# Reading a minibinder's interface with pyridoxine/pyridoxamine 5'-phosphate oxidase

The surface covered by this minibinder ran from a helix with exposed hydrophobic patches, across the edge of a sheet, to a region of loops and short helices. Lysines and arginines dotted much of it. It belonged to pyridoxine/pyridoxamine 5'-phosphate oxidase from Bacteroidota, an enzyme that makes the active form of vitamin B6.

Target sequence: MIEEVSNFLNEIRHDFSSRPLNMESVLDNPMEQYAQWFEEAVGSQILDPKAMVLTTVNSRGVPSSRVLYARGITREGFIFYTNYNSRKAKEMEENPFVCVNIHWPELERQIRASGKIEKVKAEVSDKYFSGRPRASQIGAWASDQSDKLSSREELEKKVEEFEKKFRGRDVPRPPHWGGYFMKVDYFEFWQGRAARLHDRIVYDWNKESRTWDKHRISP

The 86-residue starting binder: DMAERLTELLKERFGDEVSNIHVFKIRDPDDPTAGEELLIVLRFRGEPYIYDAEVDEDGKLHEPGVTYGPDPDDAEEVRRVLLEVN

Predicted structure:
């Protein structure tokens, strides 16, 4: 079993590290390029290909990070949903500049992006929330990220309270839960190579031309 | 299981228009309210589409979110078929 897993991982690593990352073959839009690489990651059956590390920075310049899932991959950036009272949300309100890192070590691939955060329109958040299971919707009401809990029983009581409050009707979106749009202006695609020198292609958003400028950078 | 049912449904409905179907169990590490989710990735009419949807305690698939879909009408057509798995 250990030997079989090691052979599988070595074969995947070799396959992808044998594929050059070329200026001629990458797509013009980096979000589309990301979607293509995502499809390849999923097709390789790697663990948790959707995971990304979001880094936020507070007004004092202190960073924090966490793993989350994007819920939208648009031509302009990422959409994700969270509690607006969370540390990430408070920091993004203080400083809207963020970055994400996606690492697929099984493929010798890494993706880095930077951009600026803004809240999505309420209608977008309402629509996404309305499709969630009722238990998840109630949990969003019961989970007040800014409050301390004395016990799990206290959380369970809050769940019961909101279940009763909304009995017989649809659960509306809580005011503290919703979406953010990360408008990207920088992307980097990183491909490890069998030799030491990996390939790196960077996309920079050009505000004047409203296009992406692509170039290779040194490993 | 649900992954097999989704795959069979997509192939039955769309035939050769759908390919490279992958269904993964995931769980959002940042959402304390998240239960089990399915990540559904496929090609439809030559283009890639990405969906995620939560699964409730009764095993029912809830409204799939379109994470990525280059054609909105095609994305919606596939999304509606995914819901038929229930």
């Amino acid at each position: 079993m250990i030997e079989e897993v090691s052979n599988f991982l070595n074969e995947i690593r070799h396959d992808f590290s044998s594929r050059p990352l070329n200026m001629e073959s990458v797509l013009d839009n980096p979000m589309e390029q990301y979607a293509q690489w995502f499809e390849e990651a999923v097709g390789s059956q790697i663990l948790d290909p959707k995971a990304m590390v979001l880094t936020t920075v507070n007004s004092r310049g202190v960073p924090s990070s966490r793993v989350l899932y994007a819920r939208g991959i648009t031509r302009e950036g990422f959409i994700f949903y969270t509690n607006y009272n969370s540390r990430k949300a408070k920091e993004m309100e203080e400083n809207p500049f963020v970055c994400v890192n996606i690492h697929w070590p099984e493929l010798e691939r890494q993706i880095r992006a930077s951009g600026k955060i803004e809240k999505v329109k309420a209608e977008v958040s309402d629509k996404y929330f309305s499709g969630r299971p009722r238990a998840s919707q109630i949990g969003a009401w019961a989970s007040d990220q800014s409050d301390k809990l004395s016990s799990r029983e206290e959380l369970e009581k809050k769940v019961e309270e909101f279940e009763k409050k909304f009995r017989g009707r649809d659960v509306p979106r809580p005011p503290h839960w919703g979406g953010y749009f990360m408008k990207v202006d920088y992307f980097e695609f990183w491909q490890g190579r069998a030799a030491r020198l990996h390939d790196r292609i960077v996309y920079d958003w050009n505000k004047e031309s409203r296009t992406w400028d692509k170039h290779r950078i040194s490993p | 299981d649900m992954a097999e049912r989704l795959t069979e449904l997509l192939k039955e409905r769309f035939g050769d228009e759908v390919s490279n179907i992958h269904v993964f169990k995931i769980r959002d590490p940042d959402d304390p309210t998240a239960g089990e989710e399915l990540l559904i990735v496929l090609r439809f009419r030559g283009e890639p589409y990405i969906y995620d949807a939560e699964v409730d305690e009764d095993g029912k698939l809830h409204e799939p979110g379109v994470t990525y879909g280059p054609d909105p009408d095609d994305a919606e057509e596939v999304r509606r078929v995914l819901l038929e798995v229930n």

All structures and outcomes here came from a structure prediction model, and none was tested experimentally. Each design was made from the template, meaning the best design up to that point.

## Y68→N

With Y68→N, the binder was predicted to bind far worse. On its fourth strand, Y68 had rested against the target's A35 and I73. The smaller, polar asparagine hardly reached either, suggesting that the ring supplied important hydrophobic packing.

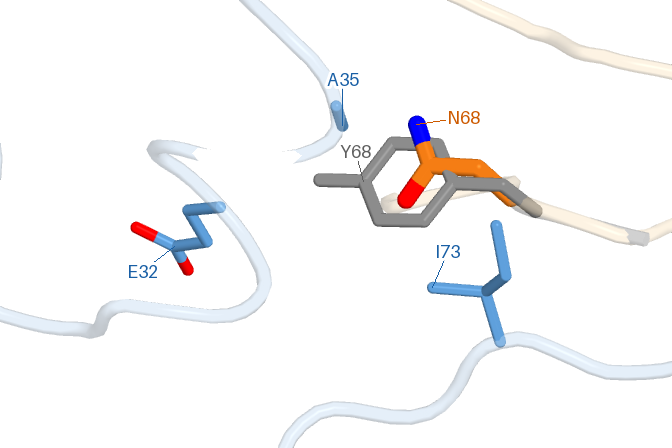
Y68→N beside the target's E32, A35 and I73, with the old side chain gray, the new one orange and target residues blue. The close-ups each come from a single predicted structure, whose polar contacts are dashed; the description keeps to bonds found in a majority of the models.

## R13→K

R13→K was expected to help, and this design became the template. Neither arginine nor lysine made steady contact with the target from this spot on the binder's first helix. Binder F24 gained packing against target P49, but the contacts offered no direct explanation.

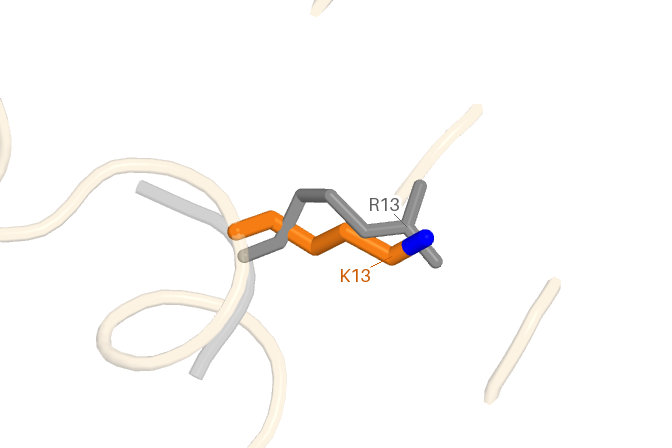
R13→K, with no target residue near enough to draw.

## V41→M and Y68→E

Together, V41→M and Y68→E made binding much less likely, by the model. On the binder's second strand, methionine touched the same target residues as valine: F38, E39 and V42. Glutamate gave up the tyrosine's packing on target A35 and I73, only grazing I73 and T74. Given the earlier asparagine result, losing the ring was the likelier cause.

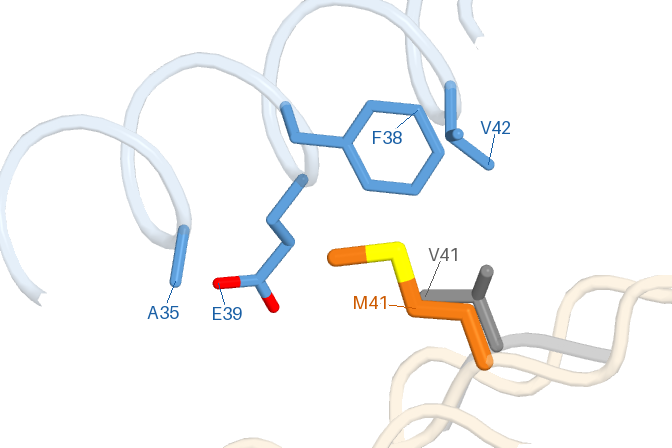
V41→M with the target's A35, F38, E39 and V42.

## T67→V

Predicted binding stayed about the same with T67→V, so the template was retained. Valine lost a hydrogen bond to target K50 but preserved the packing on R71 and I73, along with the backbone hydrogen bond joining the binder's fourth strand to target I73. The threonine hydroxyl appeared dispensable.

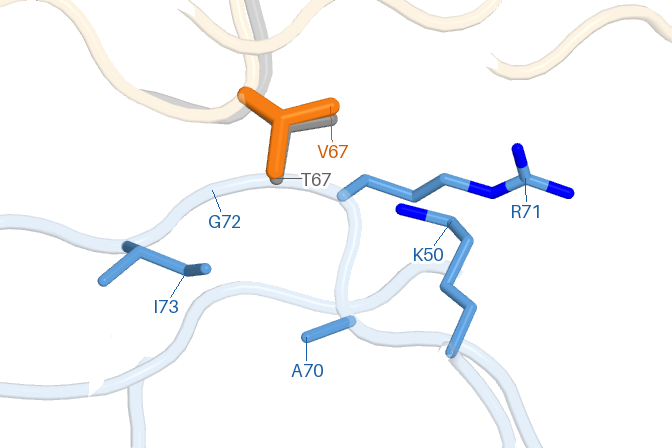
T67→V near the target's K50, R71 and I73.

## L39→D and P48→L

The design carrying L39→D and P48→L was predicted to bind better, and both changes entered the template. On the binder's second strand, L39 had packed against target F38 and K50; aspartate let go of F38 and formed a salt bridge with K50. On the third strand, proline had scarcely met target E39, whereas leucine lay against both A35 and E39. Charge pairing and fuller packing could each have contributed.

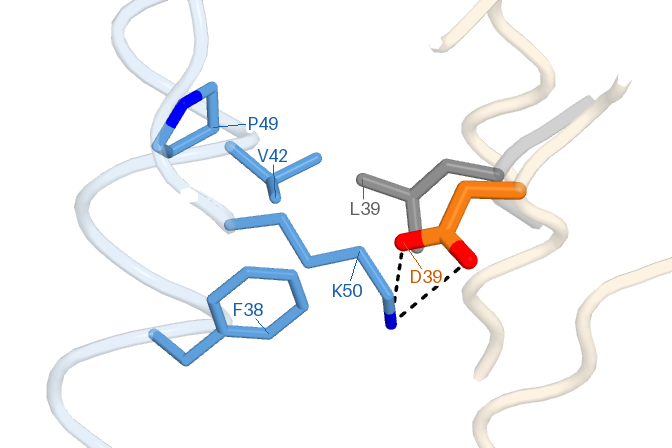
L39→D among the target's F38, V42, P49 and K50.

## T33→G

T33→G was expected to make little difference and was not kept. In a binder loop, threonine had hydrogen-bonded to the target's R132 and S136 and touched G139. Glycine merely brushed S136, but binder D30 and P32 gained contacts with target Q145 and S143, respectively, perhaps compensating.

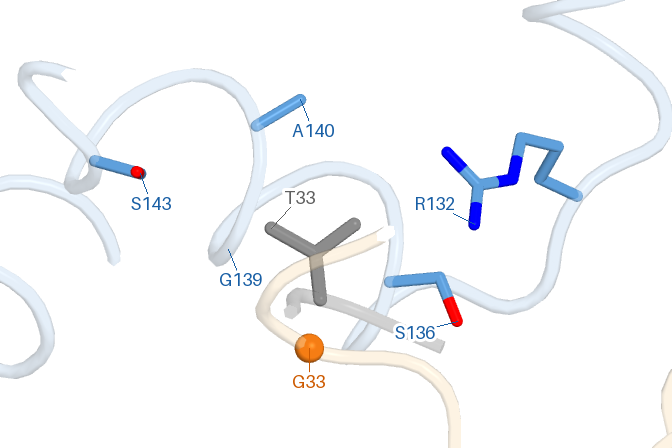
T33→G near the target's R132, S136, G139 and S143.

## D28→F and D30→S

Pairing D28→F with D30→S was expected to hurt. These binder loop aspartates had formed salt bridges with target R71 and K88, respectively, and both bridges disappeared. Phenylalanine contacted target D48 and Y69, while serine kept touching L68 but lost the hydrogen bond to T82. Binder P29 also lost its packing. The loop probably benefited from negative charge, though neither change was tried alone.

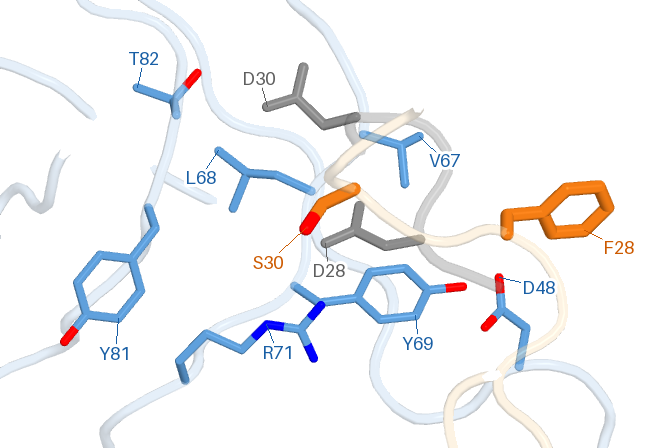
D28→F and D30→S with the target's D48, L68, Y69, R71 and T82.

## G35→K and L48→K

By the model, G35→K with L48→K left the design less likely to bind. Binder loop position 35 remained at the fringe of the interface. Lysine at 48 maintained contact with target A35 and E39 and added a hydrogen bond to Q36. Meanwhile, binder T33 lost its hydrogen bonds, but that loss had been tolerated before, so the cause remained unclear.

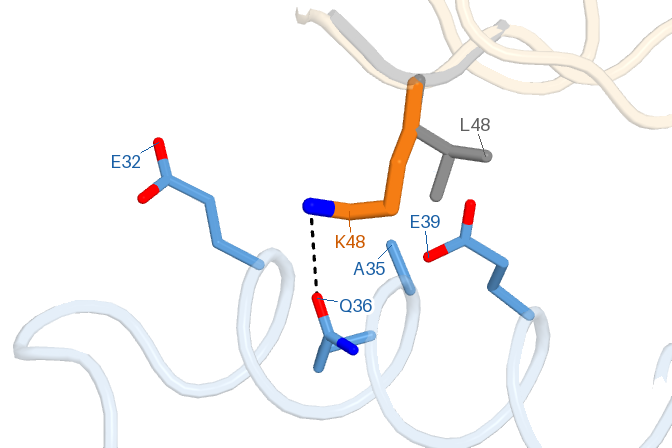
L48→K facing the target's E32, A35, Q36 and E39.

## F24→E and E63→V

F24→E and E63→V left predicted binding roughly level, and neither was adopted. Position 24, on the binder's first strand, lost its packing against target V42, while loop position 63 lost a backbone hydrogen bond with target G131. New contacts, including a salt bridge from binder D52 to target K50, may have balanced the losses.

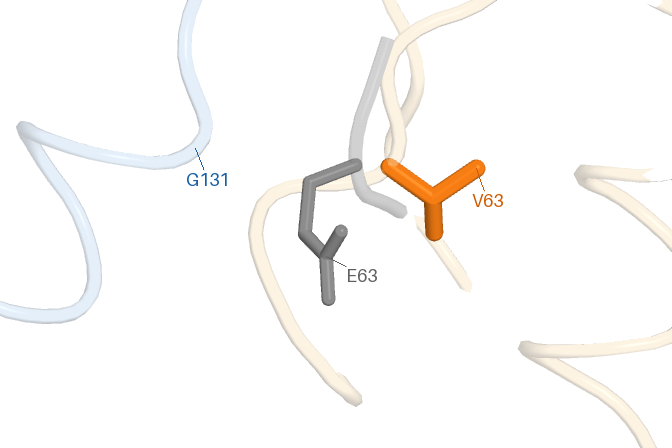
E63→V beside the target's G131.

## L48→A and V66→E

A design with L48→A and V66→E was predicted to bind worse. Alanine was too short to reproduce leucine's packing on target A35 and E39. Position 66, on the binder's fourth strand, only skimmed target R71 with either side chain. The lost packing seemed the simpler explanation, although glutamate could have played a part.

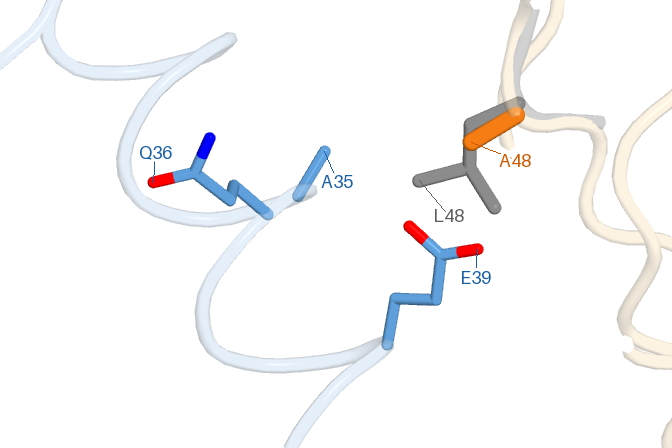
L48→A opposite the target's A35, Q36 and E39.

## T67→Q

T67→Q was expected neither to help nor to hurt, and the template stood. Glutamine traded a hydrogen bond to the target's R71 backbone for one to K50 and stopped packing on G72 and I73. As with valine, the backbone bond to target I73 survived.

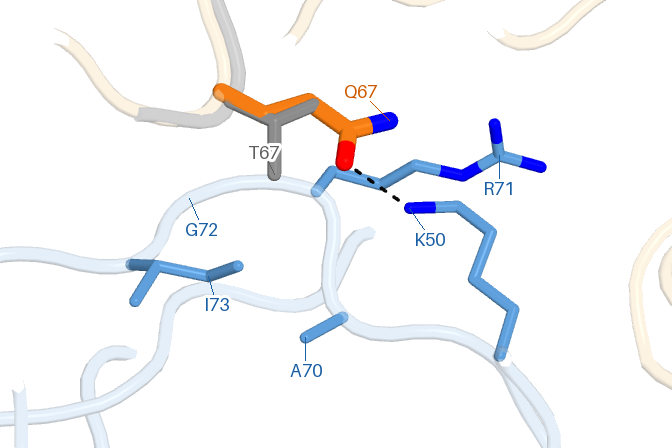
T67→Q alongside the target's K50, R71, G72 and I73.

## L48→N

On its own, L48→N made the design far less likely to bind, by the model. Asparagine still touched target E39, but replaced packing on A35 with a hydrogen bond to its backbone. Binder N20, I26 and E63 also lost contacts. A polar bond was apparently a poor substitute for leucine's nonpolar bulk against this helix.

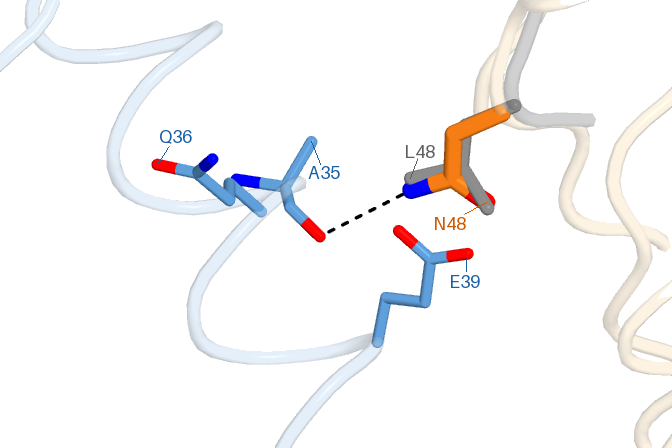
L48→N next to the target's A35, Q36 and E39.

## T33→D

The binder was about as likely to bind with T33→D, by the model, and the change was set aside. Aspartate lost the hydrogen bond to target R132, retained the contacts with S136 and G139, and added packing on A140. Like glycine, it suggested that threonine was optional here.

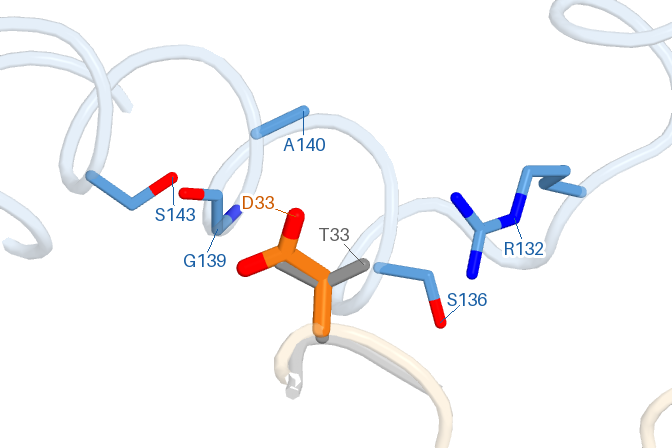
T33→D with the target's R132, S136, G139 and A140.

## D52→Y

D52→Y had little effect on predicted binding and was not carried forward. On the binder's third strand, aspartate had formed a salt bridge with target R71 and a hydrogen bond to Y128. Tyrosine leaned on both and hydrogen-bonded to R71. Binder D31 picked up a salt bridge to that arginine, possibly replacing the lost charge pairing.

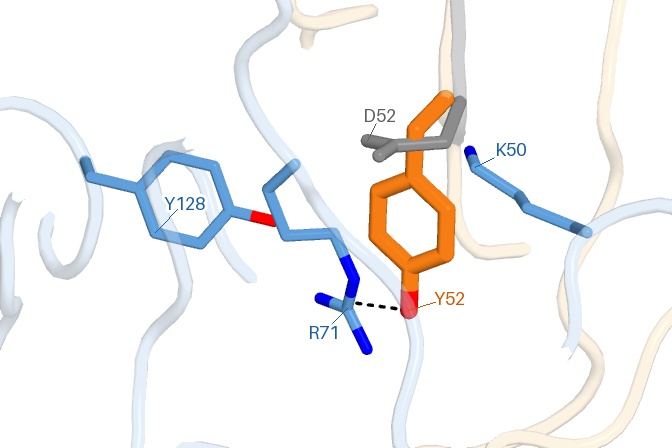
D52→Y near the target's K50, R71 and Y128.

## P29→I and T67→Y

Combining P29→I with T67→Y was expected to hurt greatly. In the binder loop, isoleucine kept proline's contact with target V67 but lost Y69, and neighboring binder residues I26, R27 and D30 shed contacts too. Tyrosine preserved the backbone bond to target I73 and reached further, to Y34, K50 and A70. A loop loosened without its rigid proline, crowding by tyrosine, or both could have been responsible.

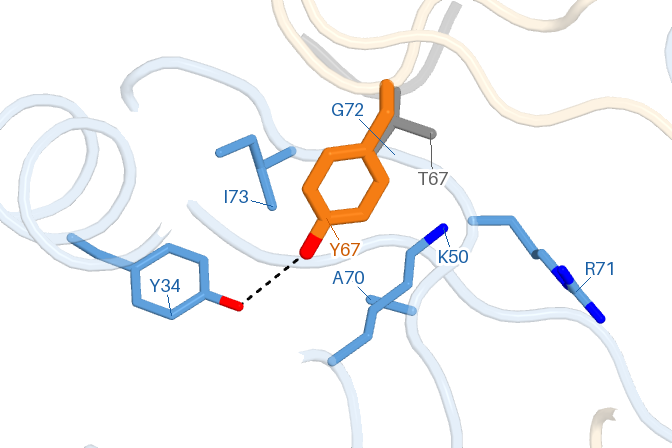
T67→Y among the target's Y34, K50, A70, R71 and I73.

## The design with R13→K, L39→D and P48→L

The best design overall carried R13→K, L39→D and P48→L. It was predicted to bind far better than the starting binder, with a confidently modelled interface.

Final sequence: DMAERLTELLKEKFGDEVSNIHVFKIRDPDDPTAGEELDIVLRFRGELYIYDAEVDEDGKLHEPGVTYGPDPDDAEEVRRVLLEVN

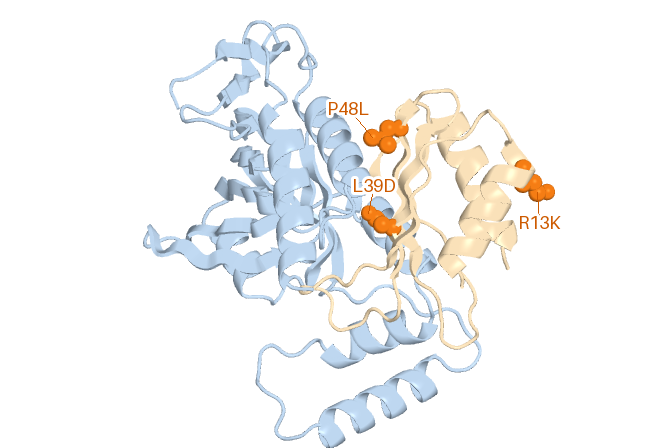
The final complex, with the target pale blue, the binder pale orange and side chains that differ from the start as orange spheres.

## What this target wants from a binder

The predictions favored substantial hydrophobic side chains around target A35: leucine at binder position 48 and tyrosine at 68, which also covered target I73. Asparagine at either position was very costly, and every design that replaced either residue fared worse.

Near the target's positive charges, the predictions favored acidic partners: binder D39 for target K50, D28 for R71 and D30 for K88, with proline retained at binder position 29. That evidence came from paired changes, so individual contributions remained uncertain. Lysine was preferred to arginine at binder position 13, for no evident structural reason.

Other binder positions allowed more freedom. Position 33 accepted glycine or aspartate, 52 accepted tyrosine, and 67 accepted valine or glutamine while its backbone stayed bonded to target I73. The predictions argued against small or polar replacements at binder positions 48 and 68, removing the charges at 28 and 30 together, and combining isoleucine at 29 with tyrosine at 67.